# Minibinder interface with a Bacteroidota DUF1266 domain-containing protein

Target sequence (possibly a single domain of the protein): MLKELKSNSESYIVTCKQLWEAKIEPFEYLDYKPELQKKLEGIALNHKNQNRLSDFYQYLQEGQYWINLWTAYFLLEVFELKESDKLLGLNNEAGIIDFCFETVERNQPYLKKIIAKSNCEKWIKKKNDIQH

Starting minibinder, 93 residues: SALSEEERREIFKEMLEIFKEARDKGYSTQEIQEAAPELPPDQQEILRGVIYAYLKLSQPPSYRERVYGQYKSPEAKEIYDHYKDEVHRAFYQ

Computed backbone of the complex, before any changes:
């Protein structure tokens, strides 16, 4: 693999890179989503529909291009997670739902755009009310 | 003692470029970690150190210590301690 790297313009990481280069942050657009964000959501949905949860949650460890924050968002919004779902082989097998909330909460202050910070804060409060 | 600091830095630059190129082509860190055994032992260890530094830097400053327990290699810690700024510049402009 490392000797013969193949470019994949349809990859989750490359799409996060494109969003980063376009200066689109997670939580910036919750209602009227840009085409690149719809593409990223489609990749997340493909992982769900193919039962590739463990492949997808590996992206939670990736800080570049806001990959971890996008991934936490999609895990909570798109995947039908159960509290029994755990990060196998990562982070002492923490619960996926709890780890995603922690990831969002840790990273919310570092969003650059005021609208992204505000949307994220409101989203956290809404999700916490549902969880409790 | 098997590698000079100069030799280690040269291998570090090579492994950083390999990791950066693979990431930019769409390979996940997990896929790169699983491929690391394709490399000679010294390169493999330094690549794992580059990956460790990236994963630790992927955490907000207040939580970086949590990544530390995912690596059981003193070489990974050595790479972080000496080269973390170069890794940061490569991935977090």
């Amino acid at each position: 693999m490392l000797k013969e790297l193949k470019s994949n313009s349809e990859s989750y990481i490359v799409t996060c890179k494109q969003l980063w280069e376009a200066k689109i942050e997670p939580f910036e657009y919750l209602d009227y989503k840009p085409e690149l964000q719809k593409k990223l959501e489609g990749i997340a949905l493909n992982h769900k529909n193919q039962n590739r949860l463990s492949d997808f949650y590996q992206y939670l460890q990736e800080g570049q291009y806001w990959i971890n924050l996008w991934t936490a968002y999609f895990l909570l919004e798109v995947f039908e997670l159960k509290e029994s779902d755990k990060l196998l082989g990562l982070n002492n097998e923490a619960g996926i739902i709890d780890f995603c909330f922690e990831t969002v909460e840790r990273n919310q202050p570092y969003l650059k755009k005021i609208i992204a910070k505000s949307n994220c804060e409101k989203w956290i409060k809404k999700k916490n009310d549902i969880q409790h | 003692s098997a590698l000079s600091e100069e030799e280690r830095r040269e291998i570090f630059k090579e492994m950083l470029e390999i990791f950066k190129e693979a990431r930019d082509k769409g390979y996940s860190t997990q896929e790169i970690q699983e491929a690391a055994p394709e490399l000679p032992p010294d390169q493999q260890e330094i690549l794992r150190g580059v990956i460790y530094a990236y994963l630790k830097l992927s955490q907000p400053p207040s939580y970086r210590e949590r990544v530390y327990g995912q690596y059981k290699s003193p070489e990974a810690k050595e790479i972080y301690d000496h080269y973390k700024d170069e890794v940061h510049r490569a991935f977090y402009q």

## The site

The binder meets the DUF1266 protein in three main areas. The target's N-terminal stretch, Met1 to Asn8, lies against binder helices 1 and 2 and their adjoining loops. The target's central loop, Glu62 to Tyr65, meets side chains from all four binder helices and the C-terminal tail. A target helix carrying Glu102, Arg106 and Tyr110 faces the loop after binder helix 3.

Every structure and binding outcome described here is computed, not measured. Each candidate is built on the baseline, meaning the best design so far.

## Binder helix 1 and the C-terminal tail

With p.Ala22Pro present, the binder's hold on the target is predicted to stay about the same. Proline rests against target Leu5 as alanine does, which suggests that either small nonpolar side chain can serve here. Nearby, binder Asp24 loses its bonds to target Lys17 and Tyr65, while binder Lys25 gains a hydrogen bond to the backbone of target Leu5. The starting design remains the baseline.

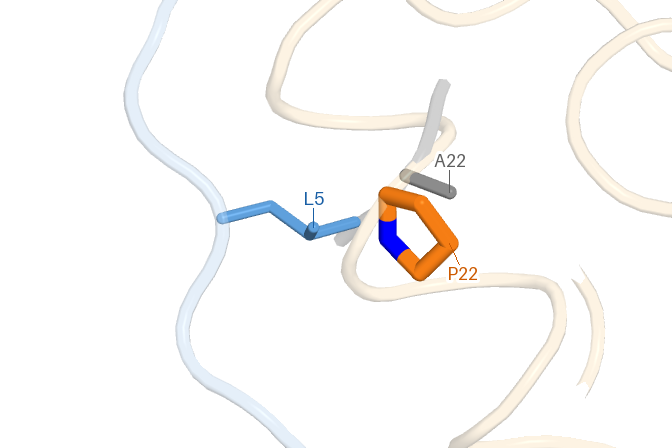
p.Ala22Pro beside target Leu5, with the old side chain in gray, the new one in orange and target residues in blue. Only one of the repeated predictions is pictured each time, with dashes for its possible hydrogen bonds; the text follows the consensus of the predictions, so the two can differ.

The predicted outcome of p.Tyr92Gln for engagement of the target is a loss. The binder's tyrosine lies against target Gly63 and Gln64 and hydrogen-bonds to the Gln64 backbone, whereas glutamine makes no lasting contact. A flexible amide probably cannot cover this stretch of backbone as a flat ring does. The mutation is dropped.

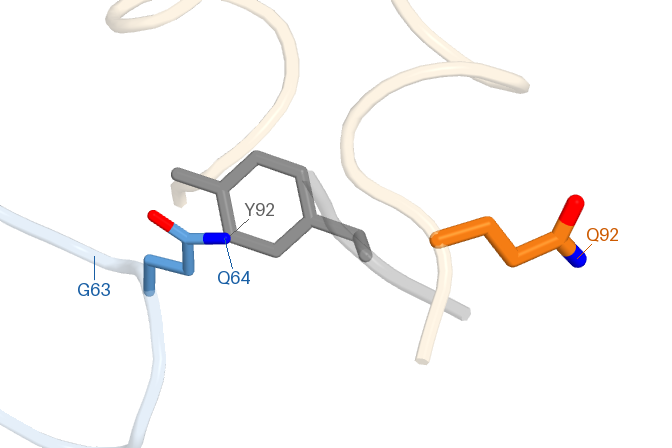
p.Tyr92Gln with target Gly63 and Gln64.

## Binder helices 2 to 4 and the loop after helix 3

The candidate carrying p.Gln33Ala and p.Ser62Lys is predicted to bind more tightly than the baseline. Neither position contacts the target steadily, before or after. Elsewhere, binder Ile18 reaches target Leu2 and binder Pro60 reaches target Asn107, while binder Gln59 loses its hydrogen bond to target Arg106. Alanine may stabilize helix 2, but the contacts offer no clear explanation and neither mutation can be credited alone. Both enter the baseline.

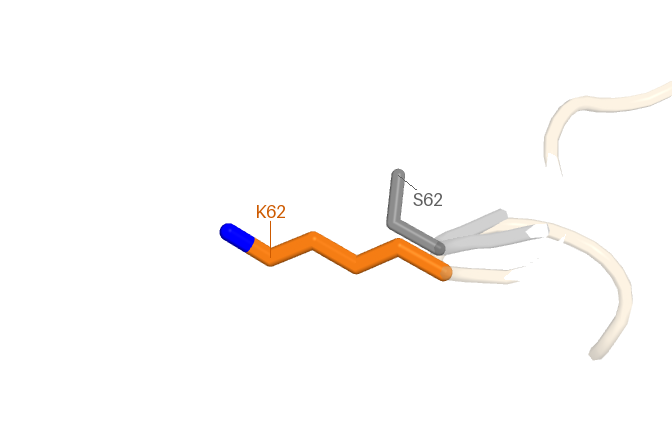
p.Ser62Lys, with no target residue near enough to be drawn.

With p.Leu47Phe and p.Phe91Arg present, the binder's hold is expected to loosen sharply. In helix 3, phenylalanine turns a glancing contact with target Leu2 into closer packing. In helix 4, arginine still lies against target Gln64. However, binder Ala22, Tyr27 and Ser58 lose their packing against target Leu5, Met1 and Glu62, respectively. Either the added bulk or the new charge could be responsible, and neither is kept.

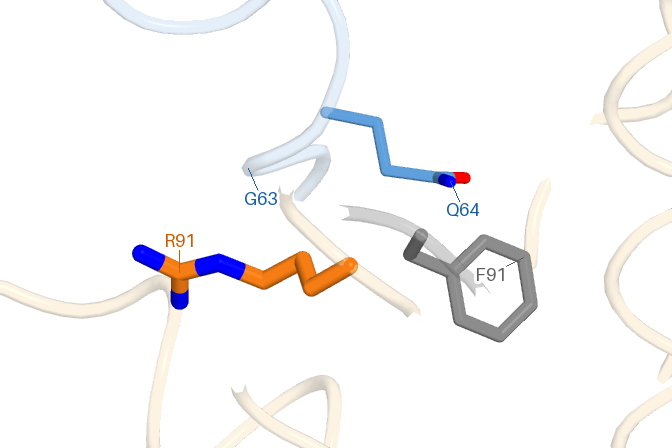
p.Phe91Arg with target Gly63 and Gln64.

The computed outcome of p.Leu47Asn is a large loss of engagement. Binder Leu47 only grazes target Leu2, yet with asparagine the binder cannot be placed reliably on the target. The leucine may mainly support packing among the binder's own helices, a role that suits a polar amide poorly. Leucine stays.

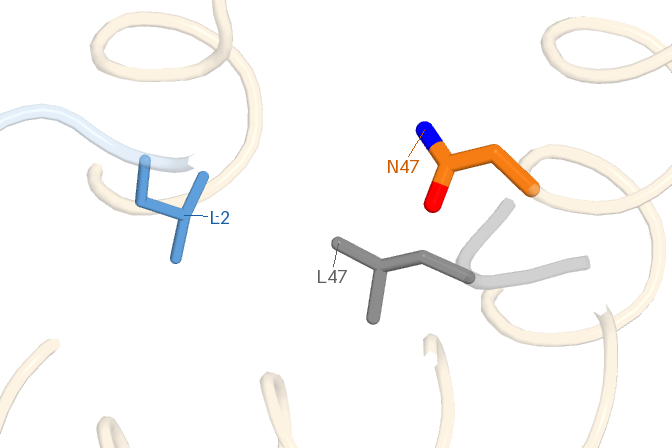
p.Leu47Asn near target Leu2.

The candidate with p.Ser58Pro and p.Gln59Glu is predicted to bind less tightly than the baseline. Binder Ser58, at the end of helix 3, sits against target Glu62 and hydrogen-bonds to the backbone of target Gly63. Proline has no hydrogen-bond donor and only brushes that glycine. In the adjoining binder loop, Glu59 gains a salt bridge to target Arg106, which apparently does not make up for what the pair disturbs. Both mutations are set aside.

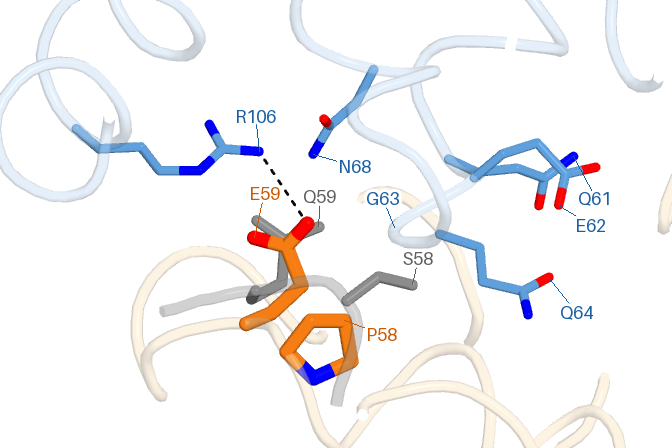
p.Ser58Pro and p.Gln59Glu with target Gln61 to Gln64, Asn68 and Arg106.

## Around the target's N-terminal stretch and first helix

With p.Asp24Phe present, the modelled hold loosens greatly. In this baseline, Asp24 of binder helix 1 lies against target Lys17 and hydrogen-bonds to target Tyr65. Phenylalanine loses that bond and only skims target Val14, Lys17 and Tyr65. A small carboxylate seems a better partner for a lysine and a tyrosine hydroxyl than a bulky ring is. Aspartate is retained.

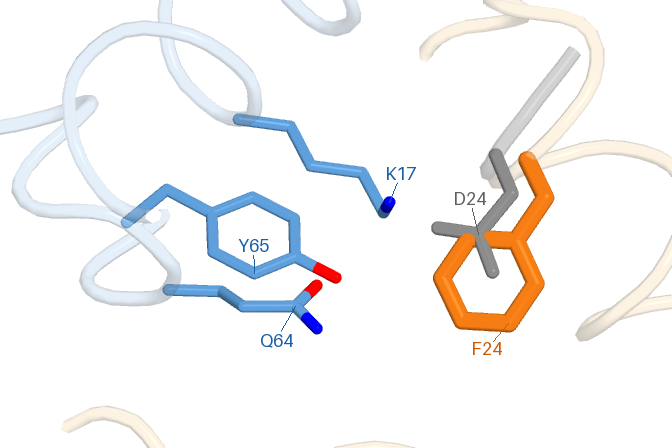
p.Asp24Phe with target Lys17, Gln64 and Tyr65.

The predicted outcome of p.Lys25Tyr with p.Gly26Trp is a large loss. Binder Lys25, at the end of helix 1, runs along target Leu5, Lys6 and Ser7 and forms a backbone-to-backbone hydrogen bond with target Asn8. Tyrosine keeps none of this. Next door, tryptophan trades the glycine's backbone hydrogen bond to target Ser11 for packing against target Glu10, Ile13, Val14 and Lys17. The binder shifts on the target, perhaps to make room for the rings, and the pair is discarded.

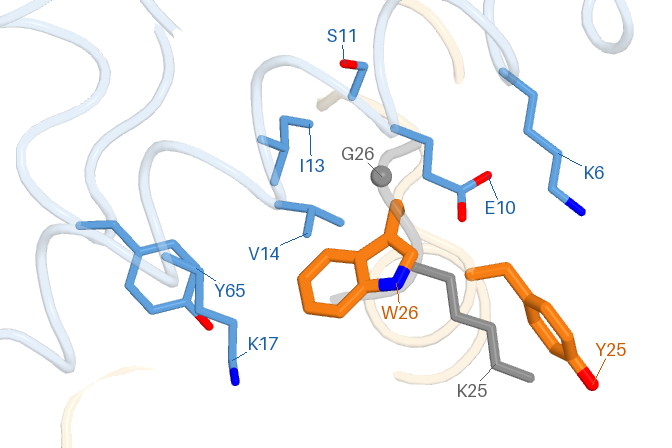
p.Lys25Tyr and p.Gly26Trp with target residues including Lys6, Glu10, Ser11, Ile13, Val14 and Lys17.

Taken alone, p.Leu39Lys is expected to make binding far weaker than the baseline's. Binder Leu39, in the loop after helix 2, makes a hydrophobic contact with target Leu2, while lysine finds no stable partner. Binder Tyr27 also comes away from target Met1. A charge probably disrupts the nonpolar surface that receives the target's N-terminus. The baseline is unchanged.

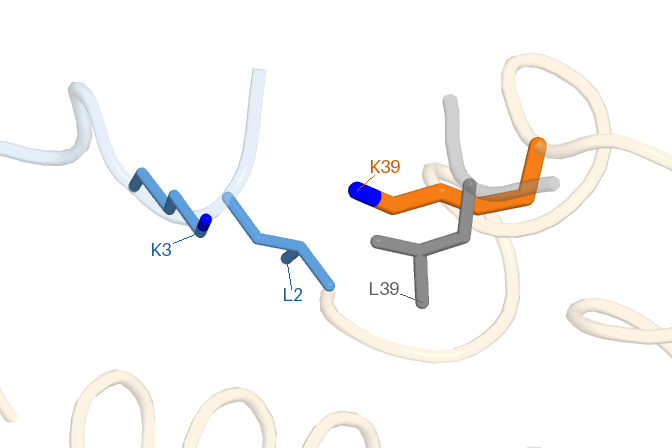
p.Leu39Lys with target Leu2 and Lys3.

## Binder arginines, the turn after helix 1 and the C-terminal end

With p.Glu21Leu and p.Arg66Lys present, the binder's hold is predicted to loosen. Glu21 of binder helix 1 leans on target Leu5, a contact that leucine fails to keep despite being more hydrophobic. In this baseline, binder loop residue Arg66 sits near the like charge of target Arg106, whereas lysine just reaches target Asn91. Any relief of repulsion appears insufficient, though the two effects cannot be separated. Neither mutation is carried forward.

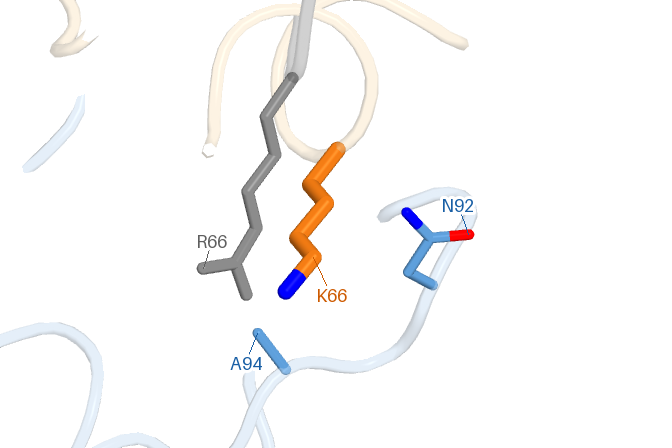
p.Arg66Lys with target Asn92 and Ala94, the old binder overlaid on the new pose.

The computed outcome of p.Arg23Tyr with p.Tyr92Ser is a loss of engagement. Arg23 of binder helix 1 forms a salt bridge with target Glu62 and a hydrogen bond with target Gln64. Tyrosine there hydrogen-bonds to the glutamate and touches target Ile13, but offers no complementary charge. In the binder's tail, serine gives up the contacts with target Gly63 and Gln64. Both changes plausibly cost the design at the central loop, and both are dropped.

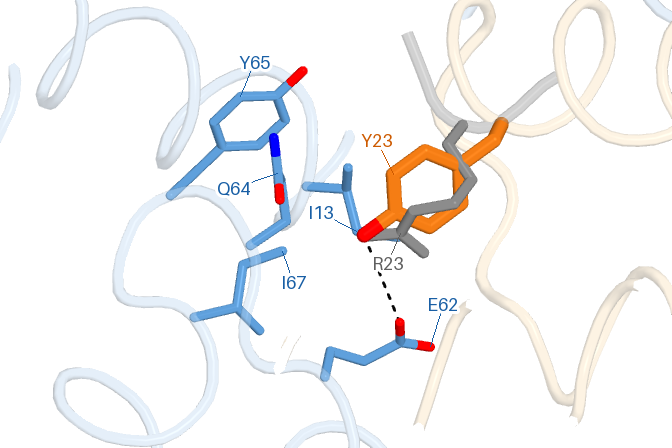
p.Arg23Tyr with target Ile13, Glu62, Gln64, Tyr65 and Ile67.

Taken alone, p.Gly26His gives a candidate predicted to bind less tightly than the baseline. Histidine settles against target Glu10, Val14 and Lys17, but the backbone hydrogen bond to target Ser11 disappears, as does the bond from binder Asp24 to target Tyr65. Tryptophan makes a similar trade, so this turn may depend on glycine's small size or backbone freedom. Glycine stays.

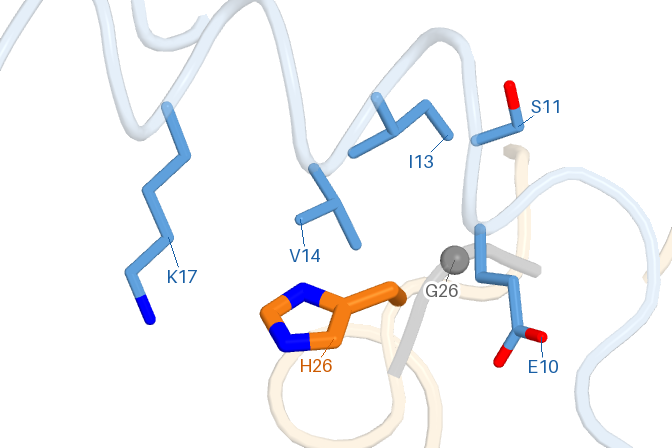
p.Gly26His with target Glu10, Ser11, Ile13, Val14 and Lys17.

With p.Tyr27Asp present, the binder's hold is expected to loosen. Binder Tyr27, in the same turn, covers target Met1 and Leu5 and hydrogen-bonds to the backbone of target Lys6. Aspartate loses these contacts and brings a negative charge close to target Glu10. Lost nonpolar packing and repulsion probably both contribute, and the mutation is not kept.

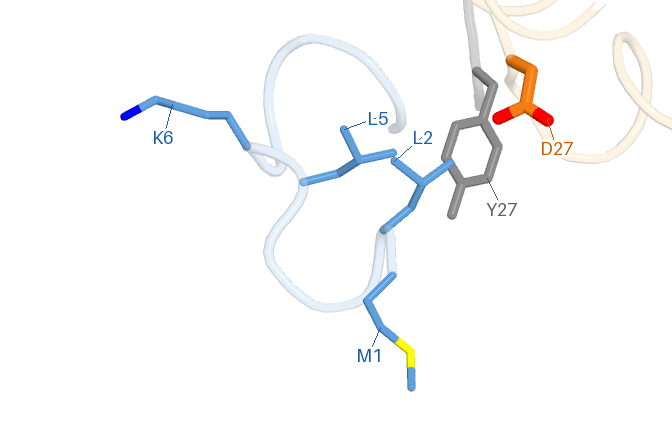
p.Tyr27Asp with target Met1, Leu2, Leu5 and Lys6.

The predicted outcome of p.Tyr92Phe for engagement of the target is an improvement. Phenylalanine keeps the ring against target Gly63 and Gln64 and gives up the hydrogen bond to the Gln64 backbone, with no contact changing elsewhere. Since glutamine and serine both lose touch with the target here, the ring appears to be what matters. The hydroxyl may cost more to strip of water than its bond returns, although the contacts alone do not explain the gain. This mutation joins the baseline.

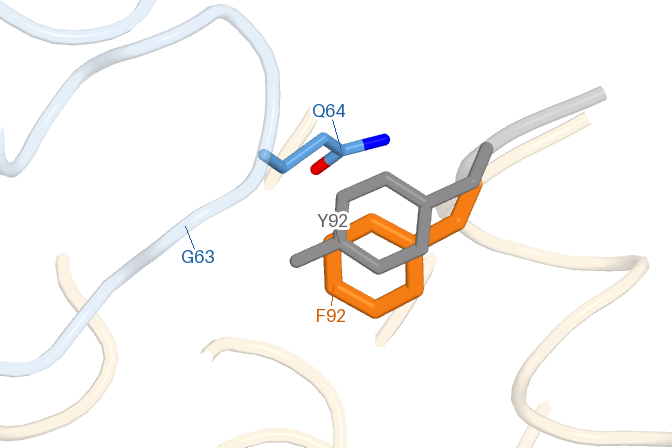
p.Tyr92Phe with target Gly63 and Gln64.

The candidate with p.Arg23Val and p.Arg66Ala is predicted to bind far less tightly than the baseline. Valine is too short to replace the bonds from binder Arg23 to target Glu62 and Gln64, and it only grazes target Ile13 and Gln64. Binder Arg66 forms a salt bridge with target Glu102 in the current baseline, while alanine has no steady partner. The loss of charge pairing is a likely cause, though each mutation's share is unknown. Both arginines stay.

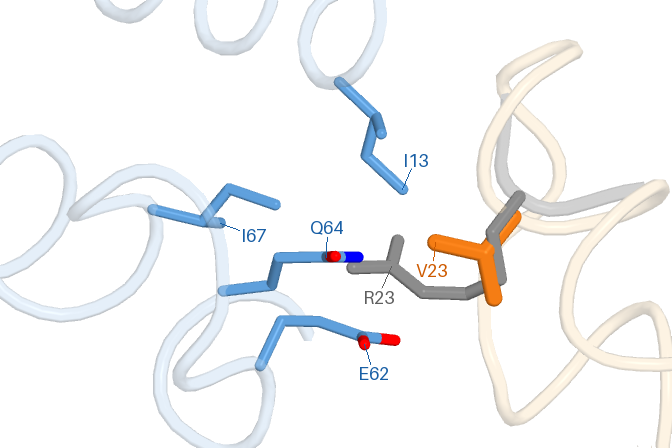
p.Arg23Val with target Ile13, Glu62, Gln64 and Ile67.

With p.Leu39Phe and p.Phe91Gly present, the modelled hold loosens sharply. Binder Phe39 still lies against target Leu2, while binder Gly91 exchanges ring packing on target Gln64 for a backbone hydrogen bond. Binder helix 1 also loses contacts with target Leu5 and its salt bridge to target Lys17. Glycine may destabilize helix 4, or the larger residue at 39 may displace the target's N-terminus. Neither is adopted.

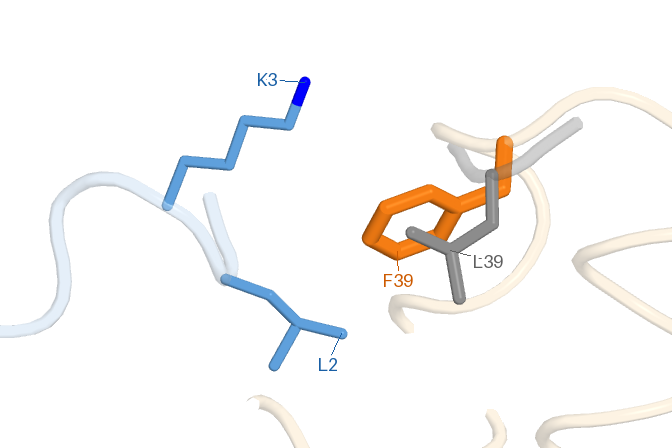
p.Leu39Phe with target Leu2 and Lys3.

## The whole interface

The best design overall carries p.Gln33Ala, p.Ser62Lys and p.Tyr92Phe. It is predicted to engage the target far better than the starting design, and its interface is modelled with confidence.

Final sequence: SALSEEERREIFKEMLEIFKEARDKGYSTQEIAEAAPELPPDQQEILRGVIYAYLKLSQPPKYRERVYGQYKSPEAKEIYDHYKDEVHRAFFQ

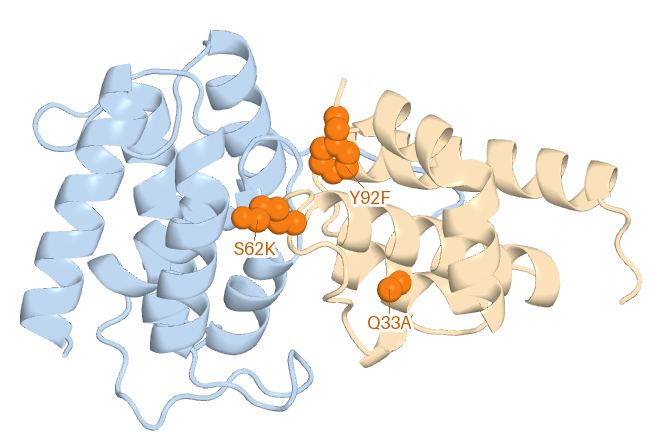
The final complex, with the target in pale blue, the binder in pale orange and side chains that differ from the start as orange spheres.

## What the target wants from a binder

At the target's central loop, the predictions favor aromatic cover for Gly63 and Gln64 alongside polar partners for Glu62. Binder position 92 does best with phenylalanine among the residues tried. Binder Arg23, Ser58 and Phe91 also appear worth keeping, as does Arg66 opposite target Glu102, though that evidence comes only from paired mutations. Binder Thr29 and Tyr54 hydrogen-bond to target Glu62 but are untested.

At the target's N-terminal end, the predictions favor nonpolar packing from binder Tyr27 and Leu39 against target Met1, Leu2 and Leu5, backed by binder Leu47. They also favor a small acid at binder position 24, facing target Lys17 and Tyr65, and glycine at 26. Away from direct contact, binder Ala33 and Lys62 are favored as a pair.

The changes to avoid, on these predictions, are charged or polar replacements in the binder's nonpolar patch, bulky rings at 24 or 26, and removal of the ring at 92. A new contact is of little use if it comes at the expense of those around it.